Mutations in a nanobody modelled against the phosphocarrier protein HPr

The starting design was a nanobody (VHH) of 115 residues, modelled on a largely helical surface of the phosphocarrier protein HPr from Bacillales. All structures and outcomes were computed rather than measured, with the effect of each mutation inferred from how a model rated the predicted interface.

Target sequence: MIEKKVVVGLPHGLHARPAANFVKLATTFKSEIKLVKNEKEANGKSIMGVMASAIAKGDEISLVANGVDEAEAIAALEKVLLEEE

Starting design: QVQLQESGGGLVQPGGSLRLSCAASGSKHRILRRGWYRQPPGKQREWVATIPAIYGDTYADSVKGRFAISRDNAKNTVYLQMNDLKPEDTAVYYCNALLILDDSWGQGTQVTVSS

Structure prediction before any mutation:
């Protein structure tokens, strides 16, 4: 299991297209994926869960991956949260 | 179906360089991403680098700045350029291709970094 704290760089937070992109990418990994904000967990593979988390620009959240590809998943999904190309 | 074949491994001194190649054959339209993993002696397989189309290449912290992943789409081949090699980089290196339904893996190529 890897937990990495990320300060969200997405201009409008993790909504709509960024949320869809995050979930689409997360579902390609075998690892369980979670987003944690203020001790509340969201399933990173659930579009409803991710959007309901209300993650905004500047929020410090925990990105959690647990599985055989957890290191690869963290690296990839962090780029989405930081708005990296 | 996708078949992967690694090449380019060998014995190299610390500080040296190697370039690994991973040629893919079969249906290229089903490959979502490609990458490299390695298995050090007596340890579990660990992620090294991934080349995706959209969000840029990613690397494990232990190889950042020393390794570079690249691809040649005309040859359907992915490369891992390994510079400033250290004894800790000794491992069997496997290339991986993620398909829509499953993964494909190569047979592995041995990299040994020793004086």

Residues are numbered sequentially along each chain, without an antibody numbering scheme. In the starting complex, the nanobody's Arg33, in CDR1, formed a salt bridge with target Glu72, hydrogen-bonded to target Thr28 and lay against target Phe29. Framework Tyr37 and CDR2 Thr50 also hydrogen-bonded to that glutamate, while framework Trp47 covered target Ala71, Glu72 and Ala75. Thr58 in CDR2 rested on target Ala75 and Lys79, and Asp103 in CDR3 paired with target Lys30. Each mutant was built from, and compared with, the best design up to that point, called the reference.

1. With glycine in place of Tyr55, in CDR2, the binder was predicted to hold the target less firmly. The tyrosine had only grazed target Leu25, Lys79, Glu84 and Glu85, and glycine kept just a faint contact with Glu85. Even light coverage by the ring may have been useful, or glycine may have loosened the loop.

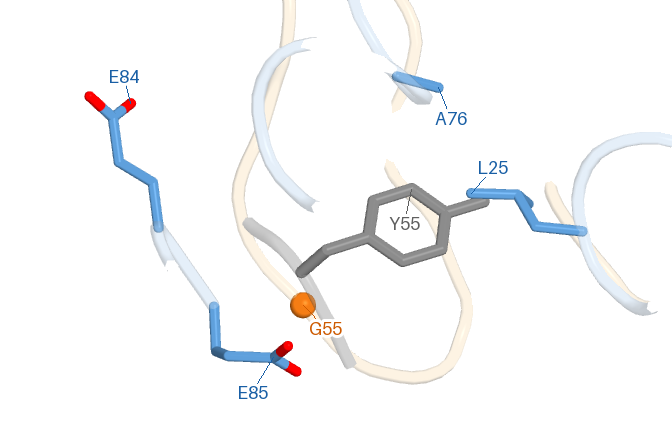
Glycine in place of Tyr55 near target Leu25, Ala76, Glu84 and Glu85, with the old side chain gray, the new residue orange and the target's residues blue. Each close-up shows one of several predicted models, with close polar atoms joined by dashes; the description keeps to bonds found in a majority of the models.

2. The effect of leucine in place of Ile54, in CDR2, with glutamate in place of Asp103 was to leave predicted binding about as it was. Neither residue at binder position 54 had a steady contact, and the longer acid preserved the salt bridge to target Lys30. The binder's Tyr55 gained packing on target Ala76, while its Thr50 lost packing on target Glu72. The starting design remained the reference.

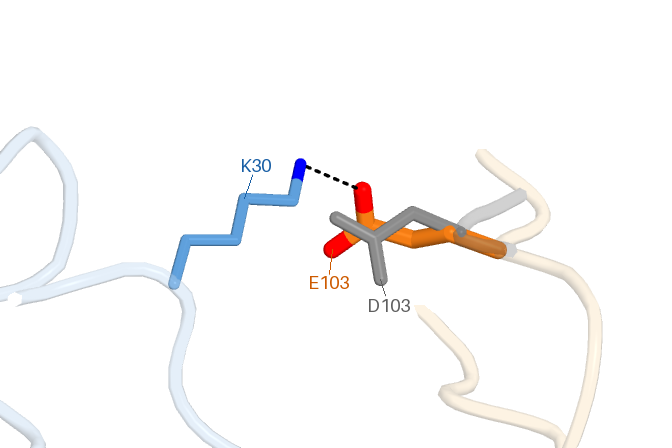
Glutamate in place of Asp103, beside target Lys30.

3. Tyrosine was tried in place of Arg33, and modelled binding dropped sharply. The mutant could not be placed on the target with confidence. A neutral, rigid ring cannot reproduce arginine's combination of a salt bridge to target Glu72 and hydrogen bonds to target Thr28, which probably accounts for the loss.

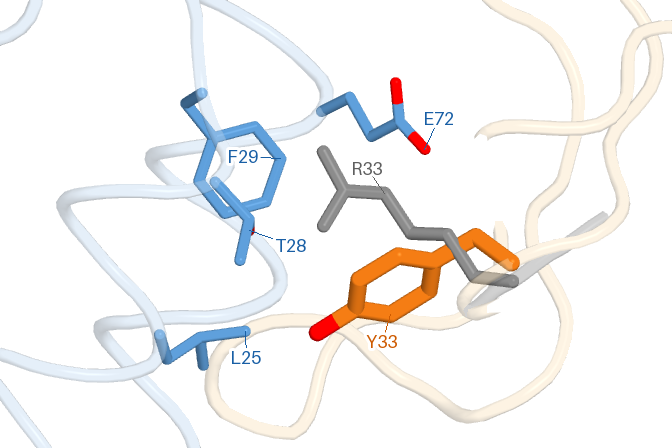
Tyrosine in place of Arg33, overlaid on the reference pose with target Leu25, Thr28, Phe29 and Glu72.

4. When aspartate was put in place of Tyr55, predicted affinity fell. The ring's light contacts gave way to a negative charge close to target Glu83, and the binder's Thr58 no longer lay against target Lys79. Repulsion from the target's acidic tail plausibly contributed, although glycine had shown that losing the ring was itself costly.

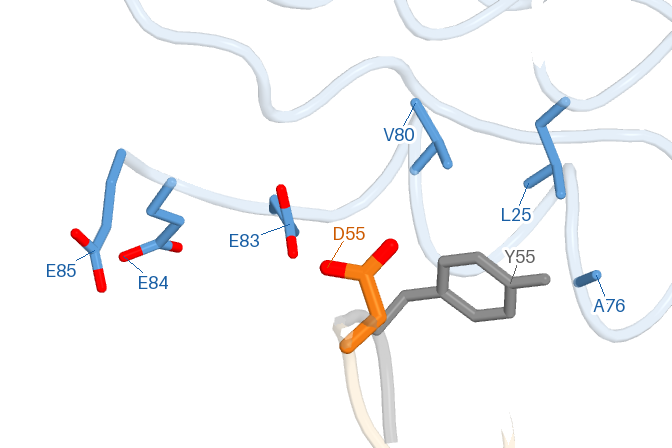
Aspartate in place of Tyr55, among target Leu25, Ala76, Val80, Glu83, Glu84 and Glu85.

5. Against the target, leucine in place of Asp103 made for a better predicted binder. The salt bridge with target Lys30 disappeared and leucine made no steady contact, so the contacts did not explain the gain. Exposed ion pairs often contribute little, because water solvates both partners well. This mutant became the reference.

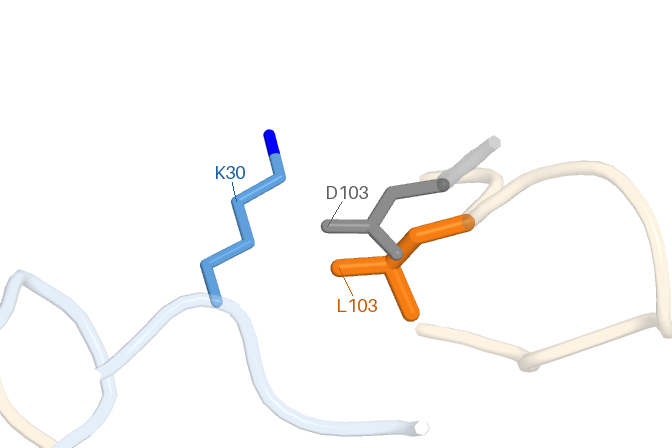
Leucine in place of Asp103, beside target Lys30.

6. With glutamate in place of both Tyr55 and Leu98, the latter in CDR3, the binder held the target far less firmly in the model. No reliable pose emerged. The leucine had rested on target Thr28, and the tyrosine had brushed target Leu25 and Glu85. Added negative charge may have been unwelcome near the target's glutamates, but the two mutations could not be separated.

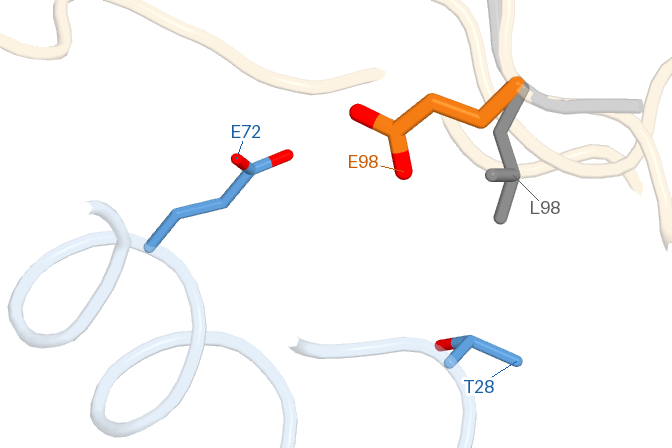
Glutamate in place of Leu98, overlaid on the reference pose with target Thr28 and Glu72.

7. The effect of serine in place of Thr58 was to reduce predicted binding greatly. Serine still lay against target Ala75 and Lys79. The binder even gained contacts, from Tyr55 to target Asn21 and from the Asp57 backbone to target Lys79. These changes did not account for the loss, though threonine's extra methyl group may have improved the fit or stiffened the backbone.

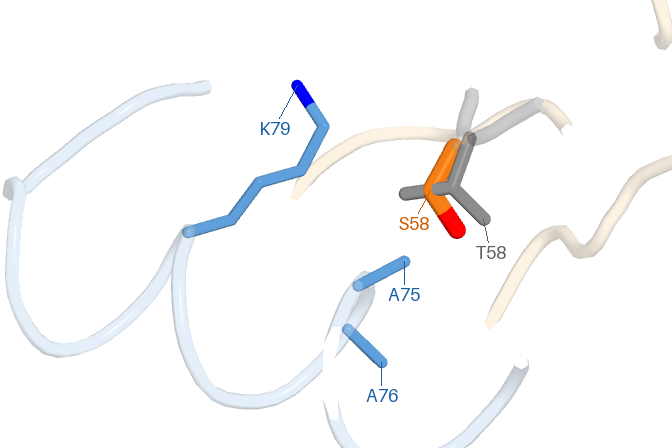
Serine in place of Thr58, with target Ala75, Ala76 and Lys79.

8. Isoleucine was tried in place of Thr50, and computed binding fell steeply. The model found no convincing arrangement for the complex. Threonine had both touched target Glu72 and hydrogen-bonded to it. Isoleucine keeps the branched shape but is larger and lacks the hydroxyl, so it would probably press hydrocarbon against a charged group.

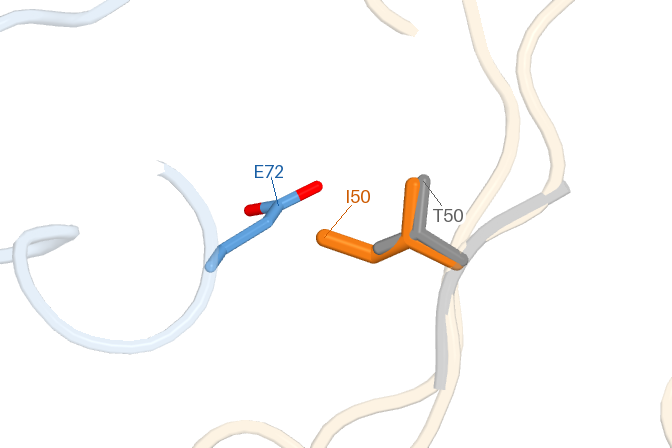
Isoleucine in place of Thr50, overlaid on the reference pose with target Glu72.

9. When arginine was put in place of Thr50, predicted affinity fell by a wide margin. Again the pose was uncertain. Although a positive charge might seem to complement target Glu72, the binder's Arg33 already supplied one, and the space occupied by threonine was probably too small for so long a side chain.

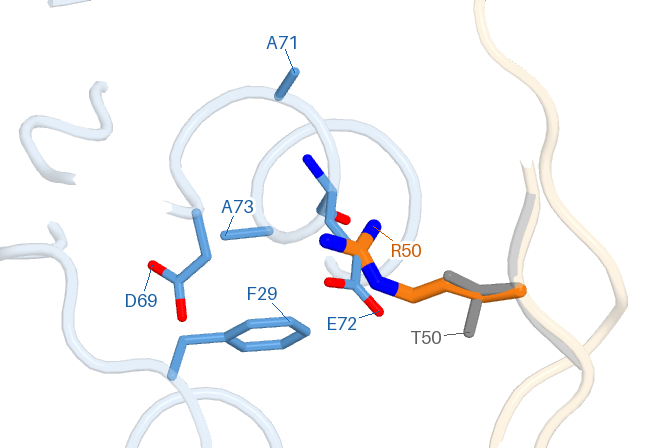
Arginine in place of Thr50, overlaid on the reference pose with target Phe29, Asp69, Ala71, Glu72 and Ala73.

10. Asparagine in place of Asp57, in CDR2, with proline in place of Leu98 made for a far worse predicted binder. No dependable complex was obtained. The aspartate had only skimmed target Lys79, whereas the leucine had lain on target Thr28. Proline may have distorted CDR3, but the loss of an acid near the lysine could also have mattered.

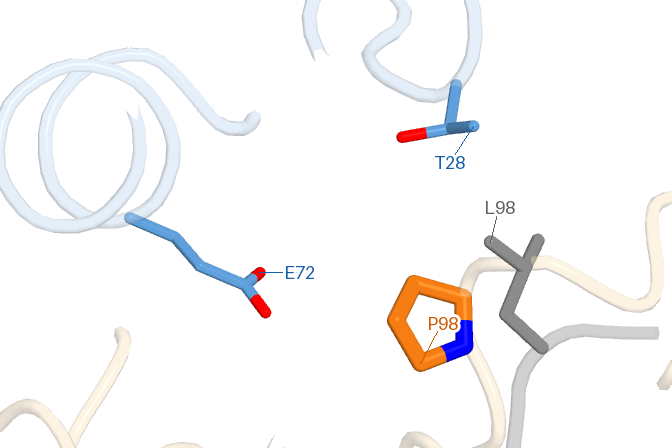
Proline in place of Leu98, overlaid on the reference pose with target Thr28 and Glu72.

11. With valine in place of Thr58 and glutamine in place of Leu99, in CDR3, the binder was expected to hold the target more firmly. Valine kept the packing on target Ala75 and Lys79, and binder position 99 had no steady contact before or after. Together with the serine result, this suggested that a branched shape mattered more than a hydroxyl at position 58, although neither mutation was tested alone. Both entered the reference.

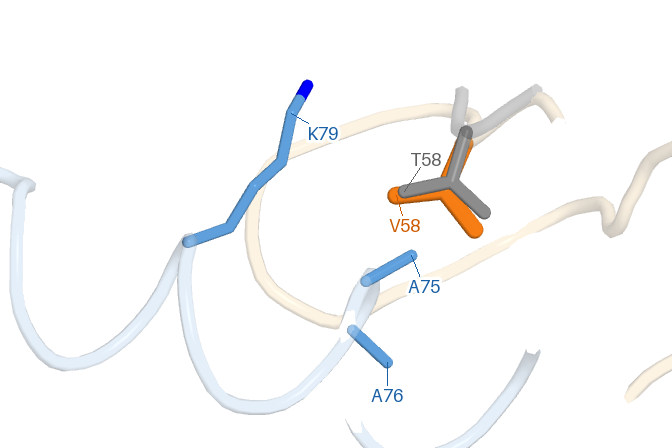
Valine in place of Thr58, with target Ala75, Ala76 and Lys79.

12. The effect of tryptophan in place of Tyr55 with threonine in place of Gly56, in CDR2, was to reduce modelled binding severely. Tyrosine had lightly touched target Lys79, Val80 and Glu83, whereas tryptophan settled against target Asn21, Leu25 and Val80. Threonine only brushed target Lys79 and Glu83. The added packing left the outcome unexplained, and either bulkier residue might have strained the loop.

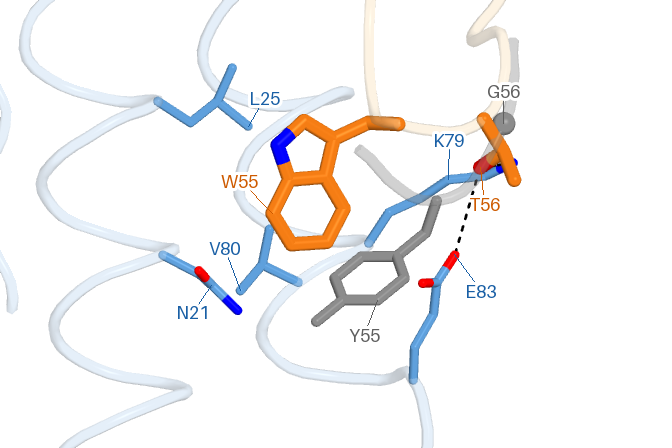
Tryptophan in place of Tyr55 and threonine in place of Gly56, with target Asn21, Leu25, Lys79, Val80 and Glu83.

13. Tyrosine was tried in place of Thr50, together with leucine in place of Ile54, and predicted binding dropped heavily. The binder had no well-defined position on the target. Its Ile54 had made no steady contact, and leucine there had been tolerated in mutant 2. The likelier cause was therefore the large ring replacing threonine's compact hydrogen bond to target Glu72.

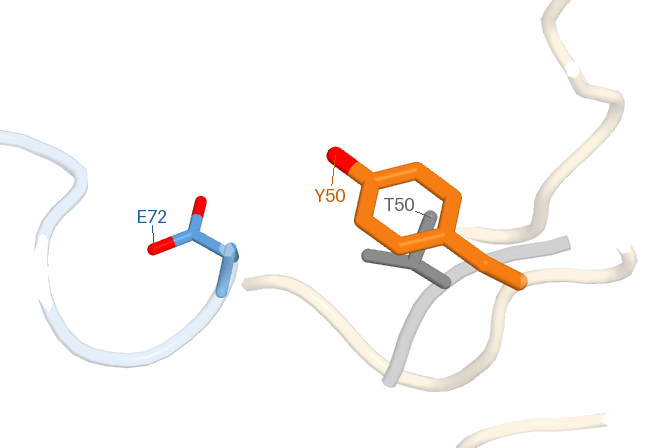
Tyrosine in place of Thr50, with target Glu72.

14. When glycine was put in place of Leu98, predicted affinity rose. Glycine scarcely reached target Thr28, on which the leucine had rested. CDR1, however, gained packing, with the binder's Leu32 meeting target Lys24 and Thr28 and its Arg33 meeting target Leu25. Removing the side chain apparently let the neighbouring loop sit closer. The mutant became the reference.

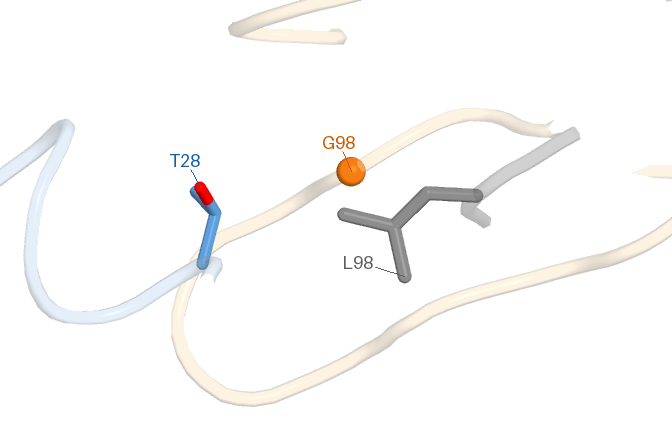
Glycine in place of Leu98, beside target Thr28.

15. Against the target, asparagine in place of Thr50 made for a much poorer predicted binder. The model could not settle on a pose. Asparagine can donate hydrogen bonds, so polarity alone appeared insufficient. Like the other replacements here, it probably lacked the size and geometry with which threonine fitted against target Glu72.

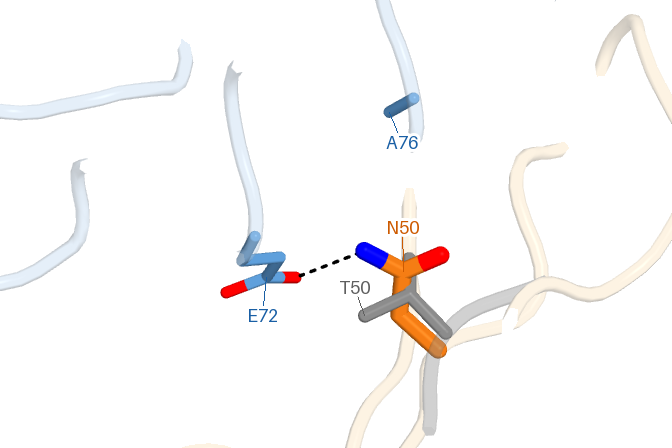
Asparagine in place of Thr50, with target Glu72 and Ala76.

16. With serine in place of Gly56 and tyrosine in place of Leu101, in CDR3, the binder was predicted to grip the target more firmly. Where glycine had made only glancing contacts, serine lay against target Lys79 and hydrogen-bonded to target Glu83 through both backbone and side chain. Tyrosine retained leucine's backbone hydrogen bond with target Thr27 and added packing on it. The binder's Tyr55 also came to rest on target Glu83. Either mutation could have supplied the gain, and both were carried forward.

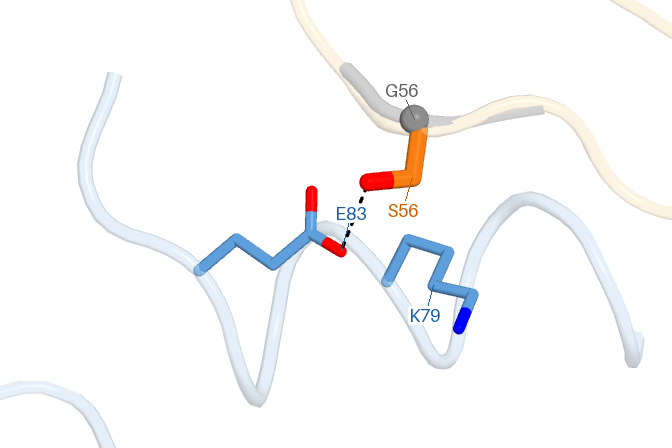
Serine in place of Gly56, with target Lys79 and Glu83.

17. The effect of valine in place of Ile54 was to leave computed binding essentially unchanged. Isoleucine by now lay against target Glu85, and valine did the same, with the binder's Tyr55 joining that contact. Isoleucine's extra carbon thus seemed dispensable at this edge of the site. The reference was retained.

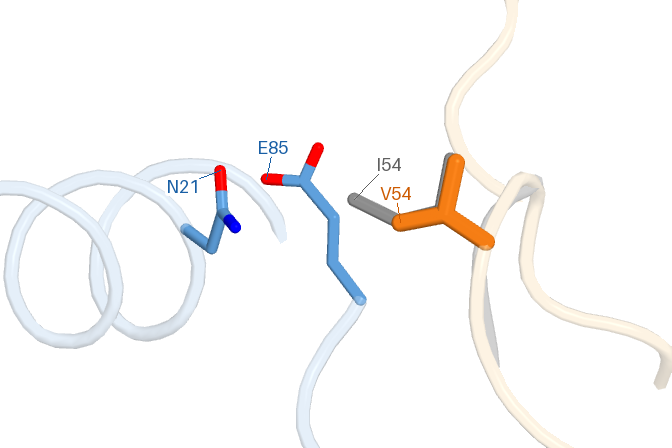
Valine in place of Ile54, with target Asn21 and Glu85.

18. Methionine was tried in place of Arg33, together with glutamine in place of Leu103, and predicted binding dropped. Methionine preserved the packing on target Leu25, Thr28 and Phe29, but lost the hydrogen bonds to Thr28 and the salt bridge to target Glu72. Glutamine kept the contact that leucine now made with target Lys30, and added hydrogen bonds to target Asp69 and the Thr28 backbone. The loss of arginine's polar interactions was the likelier cause, though it was not isolated.

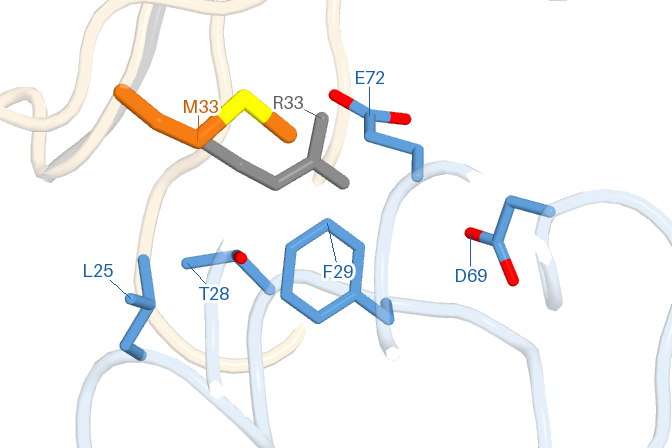
Methionine in place of Arg33, with target Leu25, Thr28, Phe29, Asp69 and Glu72.

19. When lysine was put in place of Leu103, modelled affinity fell. Packing on target Lys30 was exchanged for a salt bridge with target Asp69. The binder's Pro52 gained contact with target Ala76, but its Val58 lost that contact and its Tyr55 withdrew from target Asn21. As with the acids at this position, an ion pair appeared to be worth less than a nonpolar side chain.

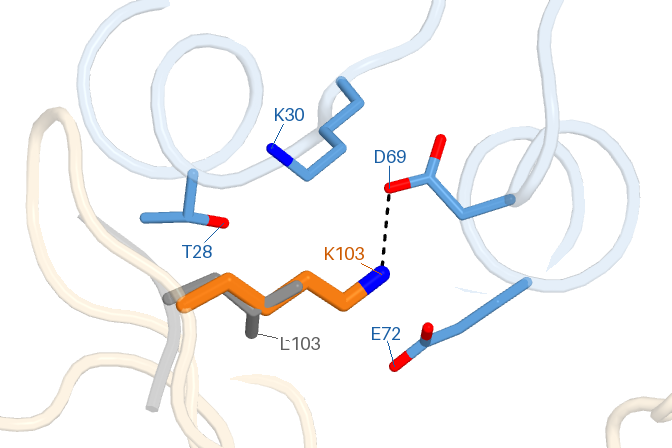
Lysine in place of Leu103, with target Thr28, Lys30, Asp69 and Glu72.

The best design overall was mutant 16, which combined Ser56, Val58, Gly98, Gln99, Tyr101 and Leu103. It had a confidently modelled interface and was predicted to bind far better than the starting design.

Final design: QVQLQESGGGLVQPGGSLRLSCAASGSKHRILRRGWYRQPPGKQREWVATIPAIYSDVYADSVKGRFAISRDNAKNTVYLQMNDLKPEDTAVYYCNAGQIYDLSWGQGTQVTVSS

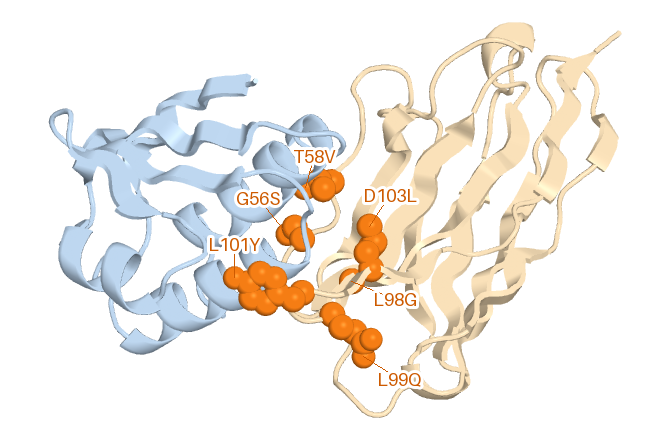
The whole final complex, with the target pale blue, the binder pale orange and the side chains that differ from the start as orange spheres.

The predictions favored a binder centred on target Glu72. Binder position 33 called for arginine, which paired with that acid while engaging target Leu25, Thr28 and Phe29, and position 50 called for threonine's compact hydroxyl-bearing side chain. The binder's Tyr37 and Trp47 completed this centre but were never varied.

Around it, the predictions favored tyrosine at binder position 55, near target Asn21 and Val80, and a small branched residue at 58, over target Ala75 and Lys79. Glycine was preferred at 98, apparently leaving room for CDR1, and leucine at 103, beside target Lys30. Serine at 56 and tyrosine at 101 were supported as a pair, while position 54 tolerated similar aliphatic residues. The changes to avoid were replacing the binder's Arg33 or Thr50, putting glycine or an acid at 55, trimming 58 to serine, and trading the leucine at 103 for a charged residue.